Substitutions in a nanobody against TusC

A phenylalanine on a helix of the sulfurtransferase complex subunit TusC, from Moraxellaceae, meets the framework, CDR2 and CDR3 of our starting nanobody all at once. Every structure and every change in binding described here comes from computation, not from experiment.

The target sequence is: MVKSILVIFSQGAGTGQTLLEALSATMVLATFGLNVKVCLLNEAISLLQAPIRSSTPDYQQPFKSAYAMLESFEFYDLLPIWVCQNQQAQLQHFSSSIEHELVDLDPALLSQFDQVLYW

The starting nanobody is: EVQLVESGGGLVQPGGSLRLSCAASGRTSSVDAYGWFRQAPGKGRELVASIFLFGDIIYYPDSVEGRFTISRDNAKRMVYLQMNSLRAEDTAVYYCAAVGYDLDYGTLYYWGQGTQVTVSS

The predicted pose of the binder on its target:
Amino acid sequence: MVKSILVIFSQGAGTGQTLLEALSATMVLATFGLNVKVCLLNEAISLLQAPIRSSTPDYQQPFKSAYAMLESFEFYDLLPIWVCQNQQAQLQHFSSSIEHELVDLDPALLSQFDQVLYW
Amino acid sequence: EVQLVESGGGLVQPGGSLRLSCAASGRTSSVDAYGWFRQAPGKGRELVASIFLFGDIIYYPDSVEGRFTISRDNAKRMVYLQMNSLRAEDTAVYYCAAVGYDLDYGTLYYWGQGTQVTVSS
């Protein structure tokens, strides 16, 4: 029986290493043949912003590392990333190459998943 | 690097039970999931149970669901597989695996050396 899981991120990259660990765990979930969908809410939509080029090493810029992981999502069948319709205006300020889709995250949609995980 | 050592394999009659143990050591903080896989002679390695450290997610394929139970003891860094109602088709070498993600290399698996389980009347 295939389990379906919705993973919701609501925190931005300010959490640093914890965010990277959550992204790692999400990619591993997808590896095991589970049906995994990712949704970004609130501050987490900022993860879609492509980083500005810098001489600072990547390990000192968590947003750049998180964006690189999101770019890898295509190899884990995790795209498109869902973003709530009500944040469309905020999303227009971002420059991103990562495939995403606007959704209405309502109770009917949530009920279609066996589990919903929040970060 | 993560090292895994399995134990608890052996000979058991059909309908019997066996508990496998897996001791994990090394850099286990990078592990996202543990799993048990098995490989019968002439067959590929197949997943029989997994436990994801995120969200208490546990997965079993249909062939073992209801009969096998994976569990973990974080303090002891142990992973267990309780196997009940064993059948001849469960005969295999059982491997413990630790699974993580690396930004440069993708999904990484670490394997133990395996423990033989034989179900024979």

That phenylalanine is target Phe32, part of a largely hydrophobic surface. Residues are numbered sequentially along each chain, with no antibody numbering scheme, and all substitutions are in the binder.

We begin with L103I in CDR3, where the leucine rests against target Ala68 and Met69. With L103I, the binder may well bind just as before, so we keep the starting design. Isoleucine retains only Met69, and binder Tyr101 loses its hydrogen bond to target Ser72. Neither lost contact seems essential.

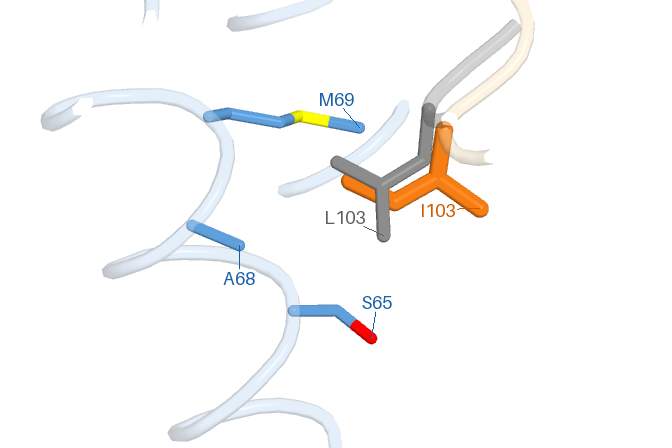
L103I beside target Ser65, Ala68 and Met69, with the old side chain gray, the new one orange and target residues blue. Dashes in these pictures mark polar contacts in a single prediction; some don't hold up in repeat predictions, and the text doesn't count them.

Y101R replaces that CDR3 tyrosine, which also lies against target Ser24, Met27, Met69 and Tyr76. The variant looks like a far worse binder than the starting design. It has no reliable modelled pose. A flexible, charged arginine is probably a poor replacement for a ring among methionines.

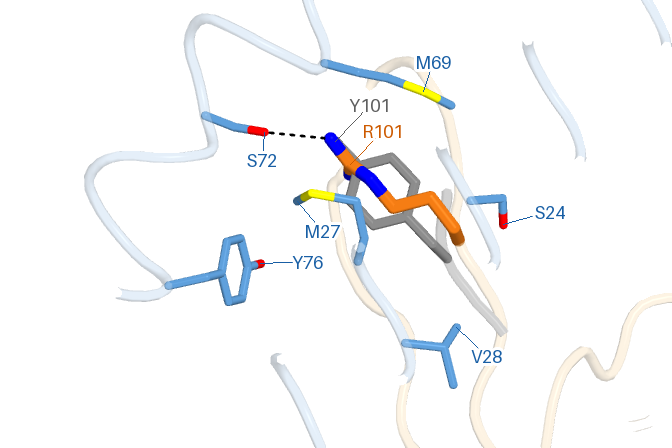
Y101R with target Ser24, Met27, Met69, Ser72 and Tyr76.

A33S changes a CDR1 alanine that only grazes target Val28 and Phe32. In silico, affinity is on par with the starting design, which we retain. Serine grazes the same residues, and its hydroxyl apparently adds little.

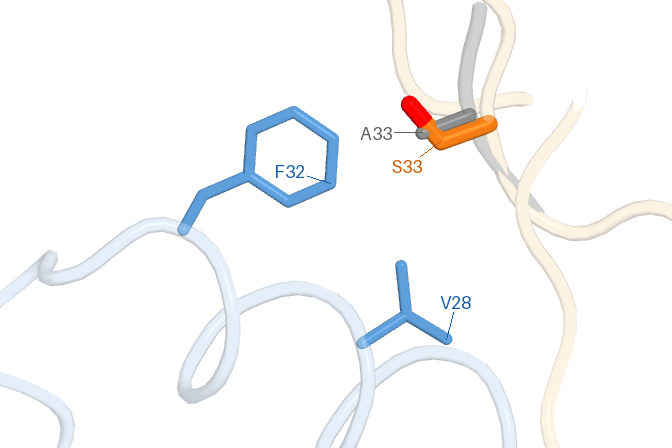
A33S near target Val28 and Phe32.

L53F+Y101W pairs a change at CDR2 Leu53, which has no consistent target contact, with another at Tyr101, in its patch around the target methionines. Carrying both, the nanobody is probably a stronger binder, and it becomes the best design so far. Trp101 keeps the tyrosine's packing partners and hydrogen-bonds to target Tyr76 in place of Ser72, while binder Thr107 stops packing on target Thr31. Phe53 still makes no lasting contact. The broader ring at 101 is a plausible cause, but neither substitution is tested alone.

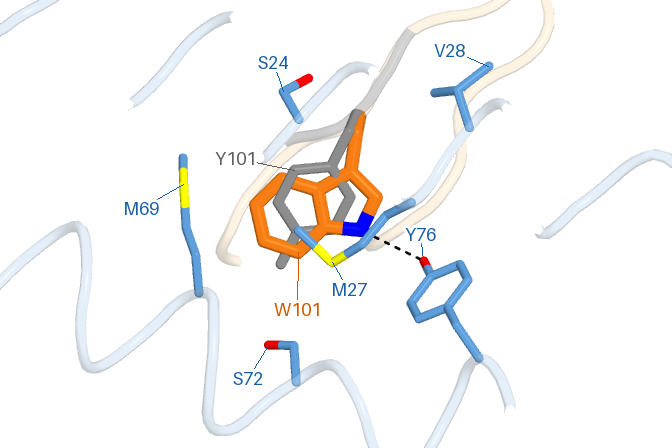
Y101W with target Ser24, Met27, Met69, Ser72 and Tyr76.

I57F+G106V alters CDR2 Ile57, nestled against target Ile5, Leu29 and Leu117, and CDR3 Gly106, which brushes target Tyr76. Versus the best design so far, this one is predicted to bind far worse. No dependable pose emerges. Either larger side chain could crowd the interface, and we cannot separate their effects.

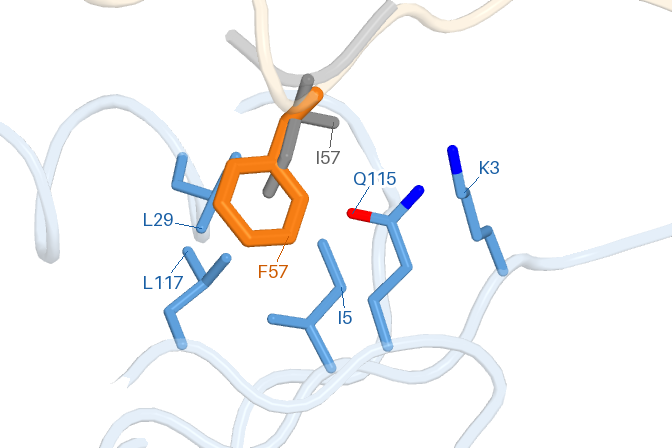
I57F, laid onto the earlier design's pose, with target Ile5, Leu29 and Leu117.

Y59K removes a CDR2 tyrosine that leans on target Leu34. The binder may well hold the target just as before, and we leave the substitution behind. Lysine hydrogen-bonds to the backbone of target Phe32. Binder Thr107 regains target Thr31, while binder Ile57 loses target Leu117, so the gains and losses may cancel.

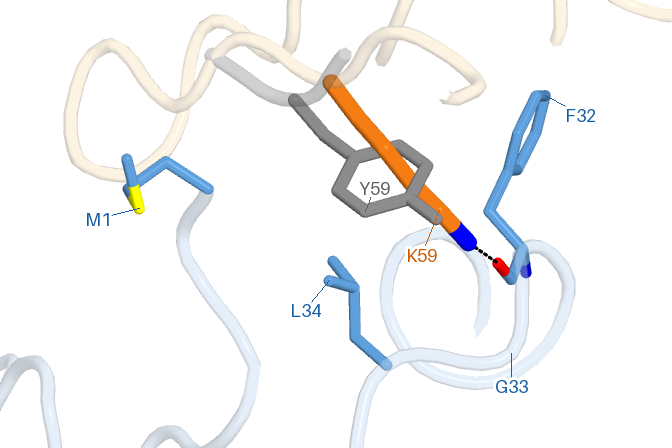
Y59K with target Phe32, Gly33 and Leu34.

F52Y adds a hydroxyl to the CDR2 ring that sits against target Val28, Leu29, Phe32 and Leu34. This variant looks like a better binder than the best design so far and takes its place. Tyrosine keeps the same neighbors. Binder Tyr109 now reaches target Phe32, while binder Asp32 loses its hydrogen bond to target Ser24. The added packing may help, but the contacts give no clear explanation.

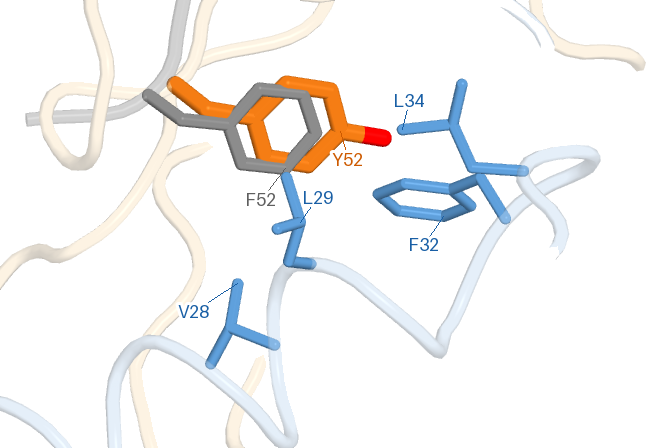
F52Y among target Val28, Leu29, Phe32 and Leu34.

Y52L puts a smaller, aliphatic side chain among those same target residues. In silico, affinity declines, so Tyr52 stays. Leucine no longer reaches target Leu34, and binder Tyr109 leaves target Phe32. Binder Ala33 and Ser50 pick up that phenylalanine, and the Asp32 hydrogen bond returns, apparently without compensating. In this pose, a ring probably fills the space better.

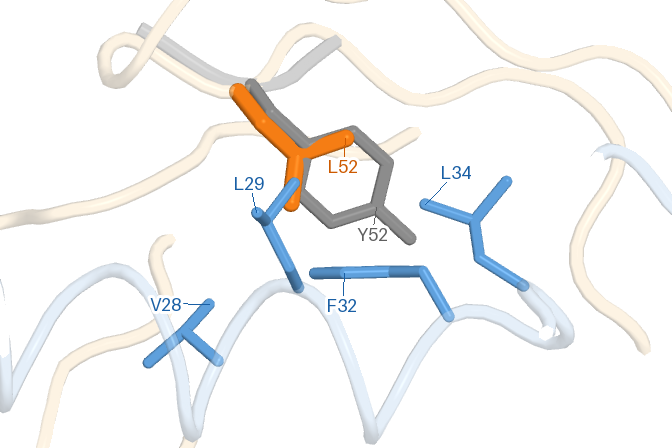
Y52L among target Val28, Leu29, Phe32 and Leu34.

S50N changes a CDR2 serine that now scarcely touches target Phe32. Carrying S50N, the binder is probably no different from the best design so far, and we keep serine. Asparagine's contact is equally marginal, which may explain why it is tolerated.

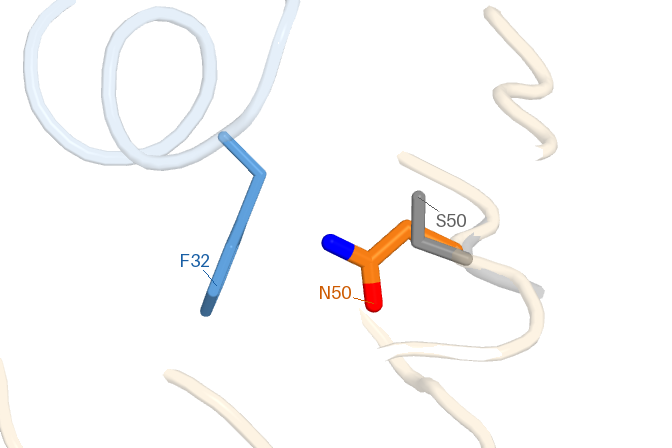
S50N beside target Phe32.

D32P+G100P replaces CDR1 Asp32, which lies against target Ala25 and Val28, and CDR3 Gly100, which skims Val28. Versus the best design so far, the pair is expected to bind far worse. The variant has no trustworthy pose. Proline restricts the backbone and removes its hydrogen-bond donor, so either loop, or both, may be distorted.

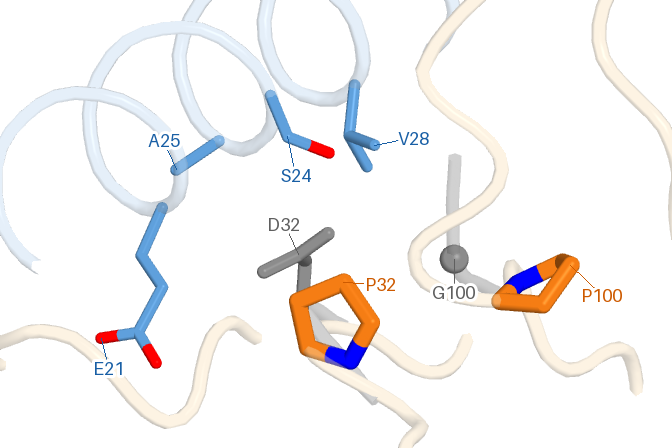
D32P+G100P with target Glu21, Ser24, Ala25 and Val28.

T107H replaces a CDR3 threonine that hydrogen-bonds to target Tyr76 through both side chain and backbone. With T107H, the binder may well bind far less avidly. Histidine packs against target Met27, Val28 and Tyr76 but makes neither bond, and binder Asp32 loses target Ala25. Extra packing seems a poor exchange for a small, well-placed polar group.

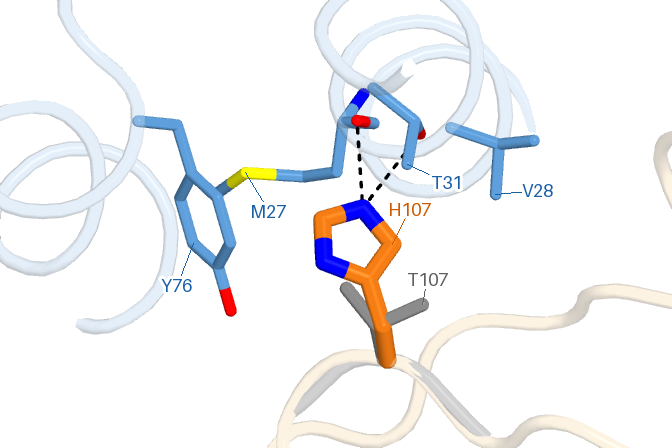
T107H with target Met27, Val28, Thr31 and Tyr76.

Y52I+Y59P changes two CDR2 tyrosines: Tyr52, against target Val28, Leu29, Phe32 and Leu34, and Tyr59, against target Gly33 and Leu34. The variant looks like a better binder and becomes the best design so far. The pose shifts. Ile52 now meets target Leu29 and Trp119, and Pro59 meets Lys3, Ile5 and Gln115 of the target. Binder Asp32 regains target Ser24 and binder Ala33 meets target Phe32, while binder Phe54 leaves target Val7, Ala25 and Leu117. The new seating may explain why an aliphatic residue at 52 is now acceptable, though neither substitution can be credited alone.

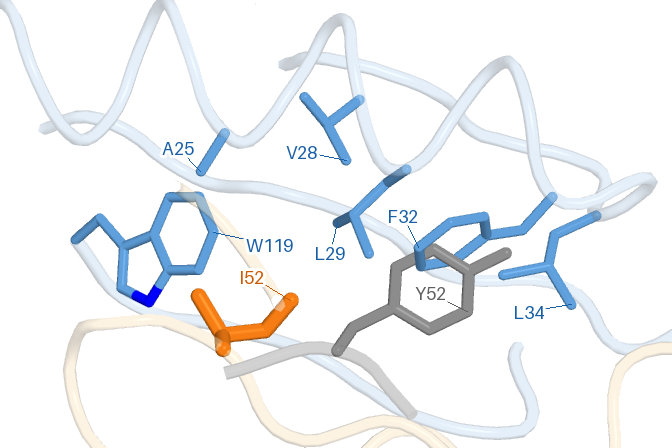
Y52I with target Val28, Leu29, Phe32, Leu34 and Trp119.

F54H changes the CDR2 phenylalanine now resting on target Thr18, Ala22 and Trp119. In silico, affinity improves, making this the best design so far. Histidine only brushes target Thr18 and Glu21, but binder Phe53 takes over Ala22 and Trp119, and binder Ile52 gains target Ala25. Binder Tyr109 loses target Phe32. A smaller, more polar residue at 54 may let its hydrophobic neighbors settle in, including Phe53, which made no steady contact when introduced.

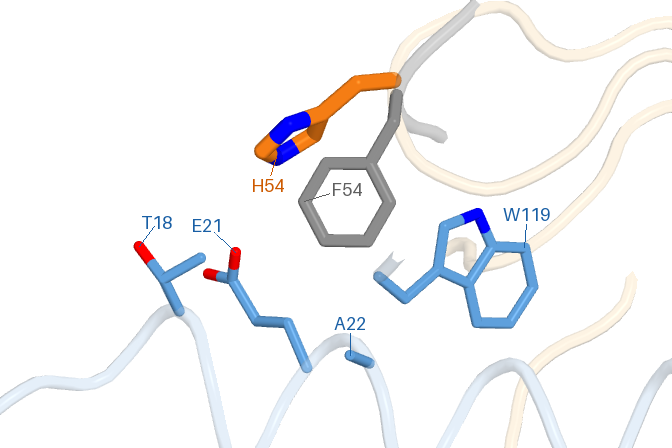
F54H with target Thr18, Glu21, Ala22 and Trp119.

T107Y revisits the threonine, which now packs on target Thr31 and hydrogen-bonds to target Tyr76. Carrying T107Y, the nanobody is probably a far weaker binder than the best design so far. It cannot be placed on the target with confidence. Tyrosine has a hydroxyl too, but holds it much farther out; together with histidine, it suggests that a ring does not suit this position.

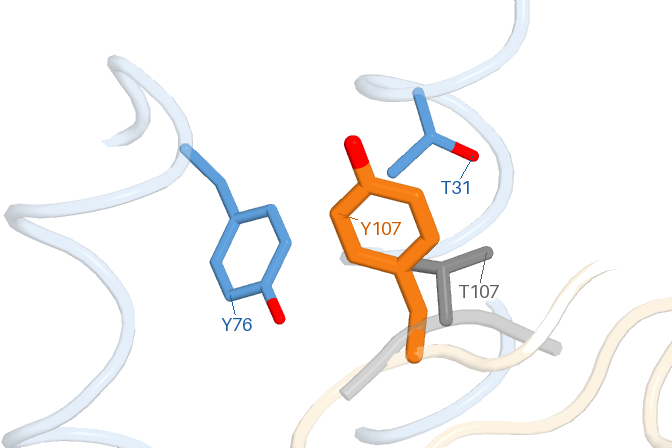
T107Y beside target Thr31 and Tyr76.

I58P+G106Q changes CDR2 Ile58, in contact with target Ile5 and Leu29, and Gly106, still at the fringe of target Tyr76. Versus the best design so far, it is predicted to bind far worse. Proline keeps only Leu29, and glutamine hardly touches Tyr76. Binder Trp101 and Thr107 both lose their hydrogen bonds to Tyr76, although binder Tyr105 and Tyr109 gain packing on target Ala68 and Phe32, respectively. Those broken bonds may matter, but either substitution could be responsible.

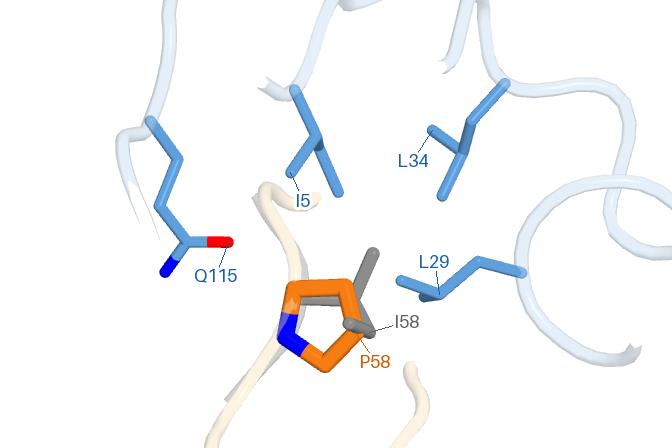
I58P with target Ile5, Leu29, Leu34 and Gln115.

D56G removes a CDR2 side chain that rests on target Leu117 and hydrogen-bonds to target Trp119. With D56G, the binder may well bind far less avidly. Glycine makes no lasting contact, and binder Ile52 loses target Ala25, while binder Ile58 and Tyr109 find extra packing elsewhere. The aspartate probably anchors the loop, and glycine may also leave it too flexible.

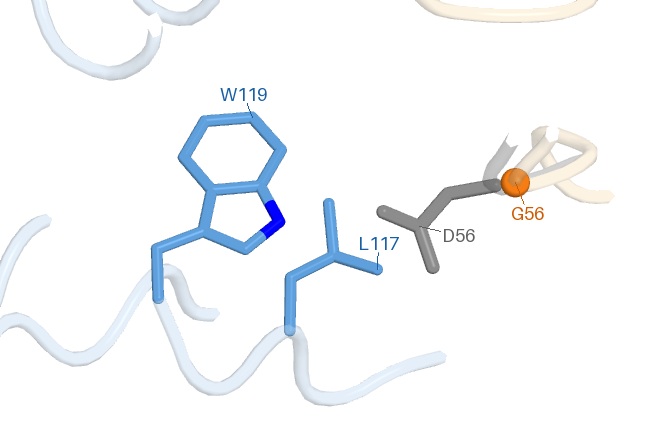
D56G beside target Leu117 and Trp119.

The best design overall carries F52I+L53F+F54H+Y59P+Y101W relative to the start. It is predicted to bind far better than the starting nanobody, with a confidently modelled interface.

Its sequence is: EVQLVESGGGLVQPGGSLRLSCAASGRTSSVDAYGWFRQAPGKGRELVASIIFHGDIIPYPDSVEGRFTISRDNAKRMVYLQMNSLRAEDTAVYYCAAVGWDLDYGTLYYWGQGTQVTVSS

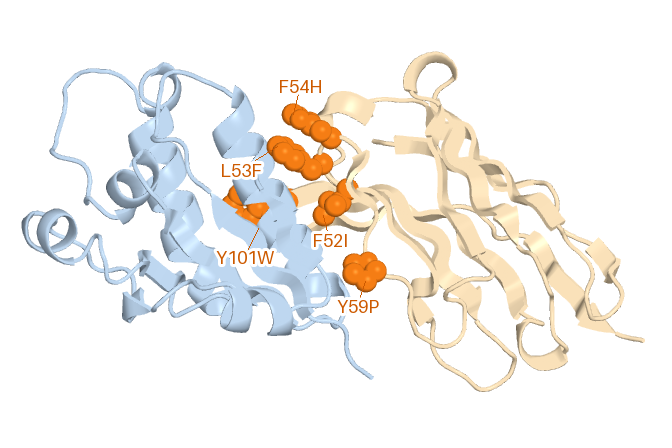
The final complex, with the target pale blue, the binder pale orange and side chains that differ from the start as orange spheres.

For this target, the predictions favor hydrophobic coverage held in place by well-positioned polar groups. In CDR3, they favor a large aromatic at 101 against target Met27 and Met69, and a small threonine at 107, with both Trp101 and Thr107 hydrogen-bonding to target Tyr76. In the shifted CDR2, they favor hydrophobic residues at 52 and 53 over target Ala25 and Trp119, histidine rather than phenylalanine at 54, and aspartate at 56 bonding to Trp119. Binder Ile58 and Pro59 cover target Ile5. The final model also surrounds target Phe32 with binder Ala33, Leu47, Ser50 and Val99, and pairs target Lys3 with binder Asp62 and Glu65, though those salt bridges are untested.

The predictions argue against arginine at 101, rings at 107 and glycine at 56. Replacing the glycines at 100 or 106, or putting proline at 32 or 58 or phenylalanine at 57, also looks risky, although that evidence comes only from paired substitutions. Modest changes at 33, 50 and 103 appear tolerated but offer no predicted gain.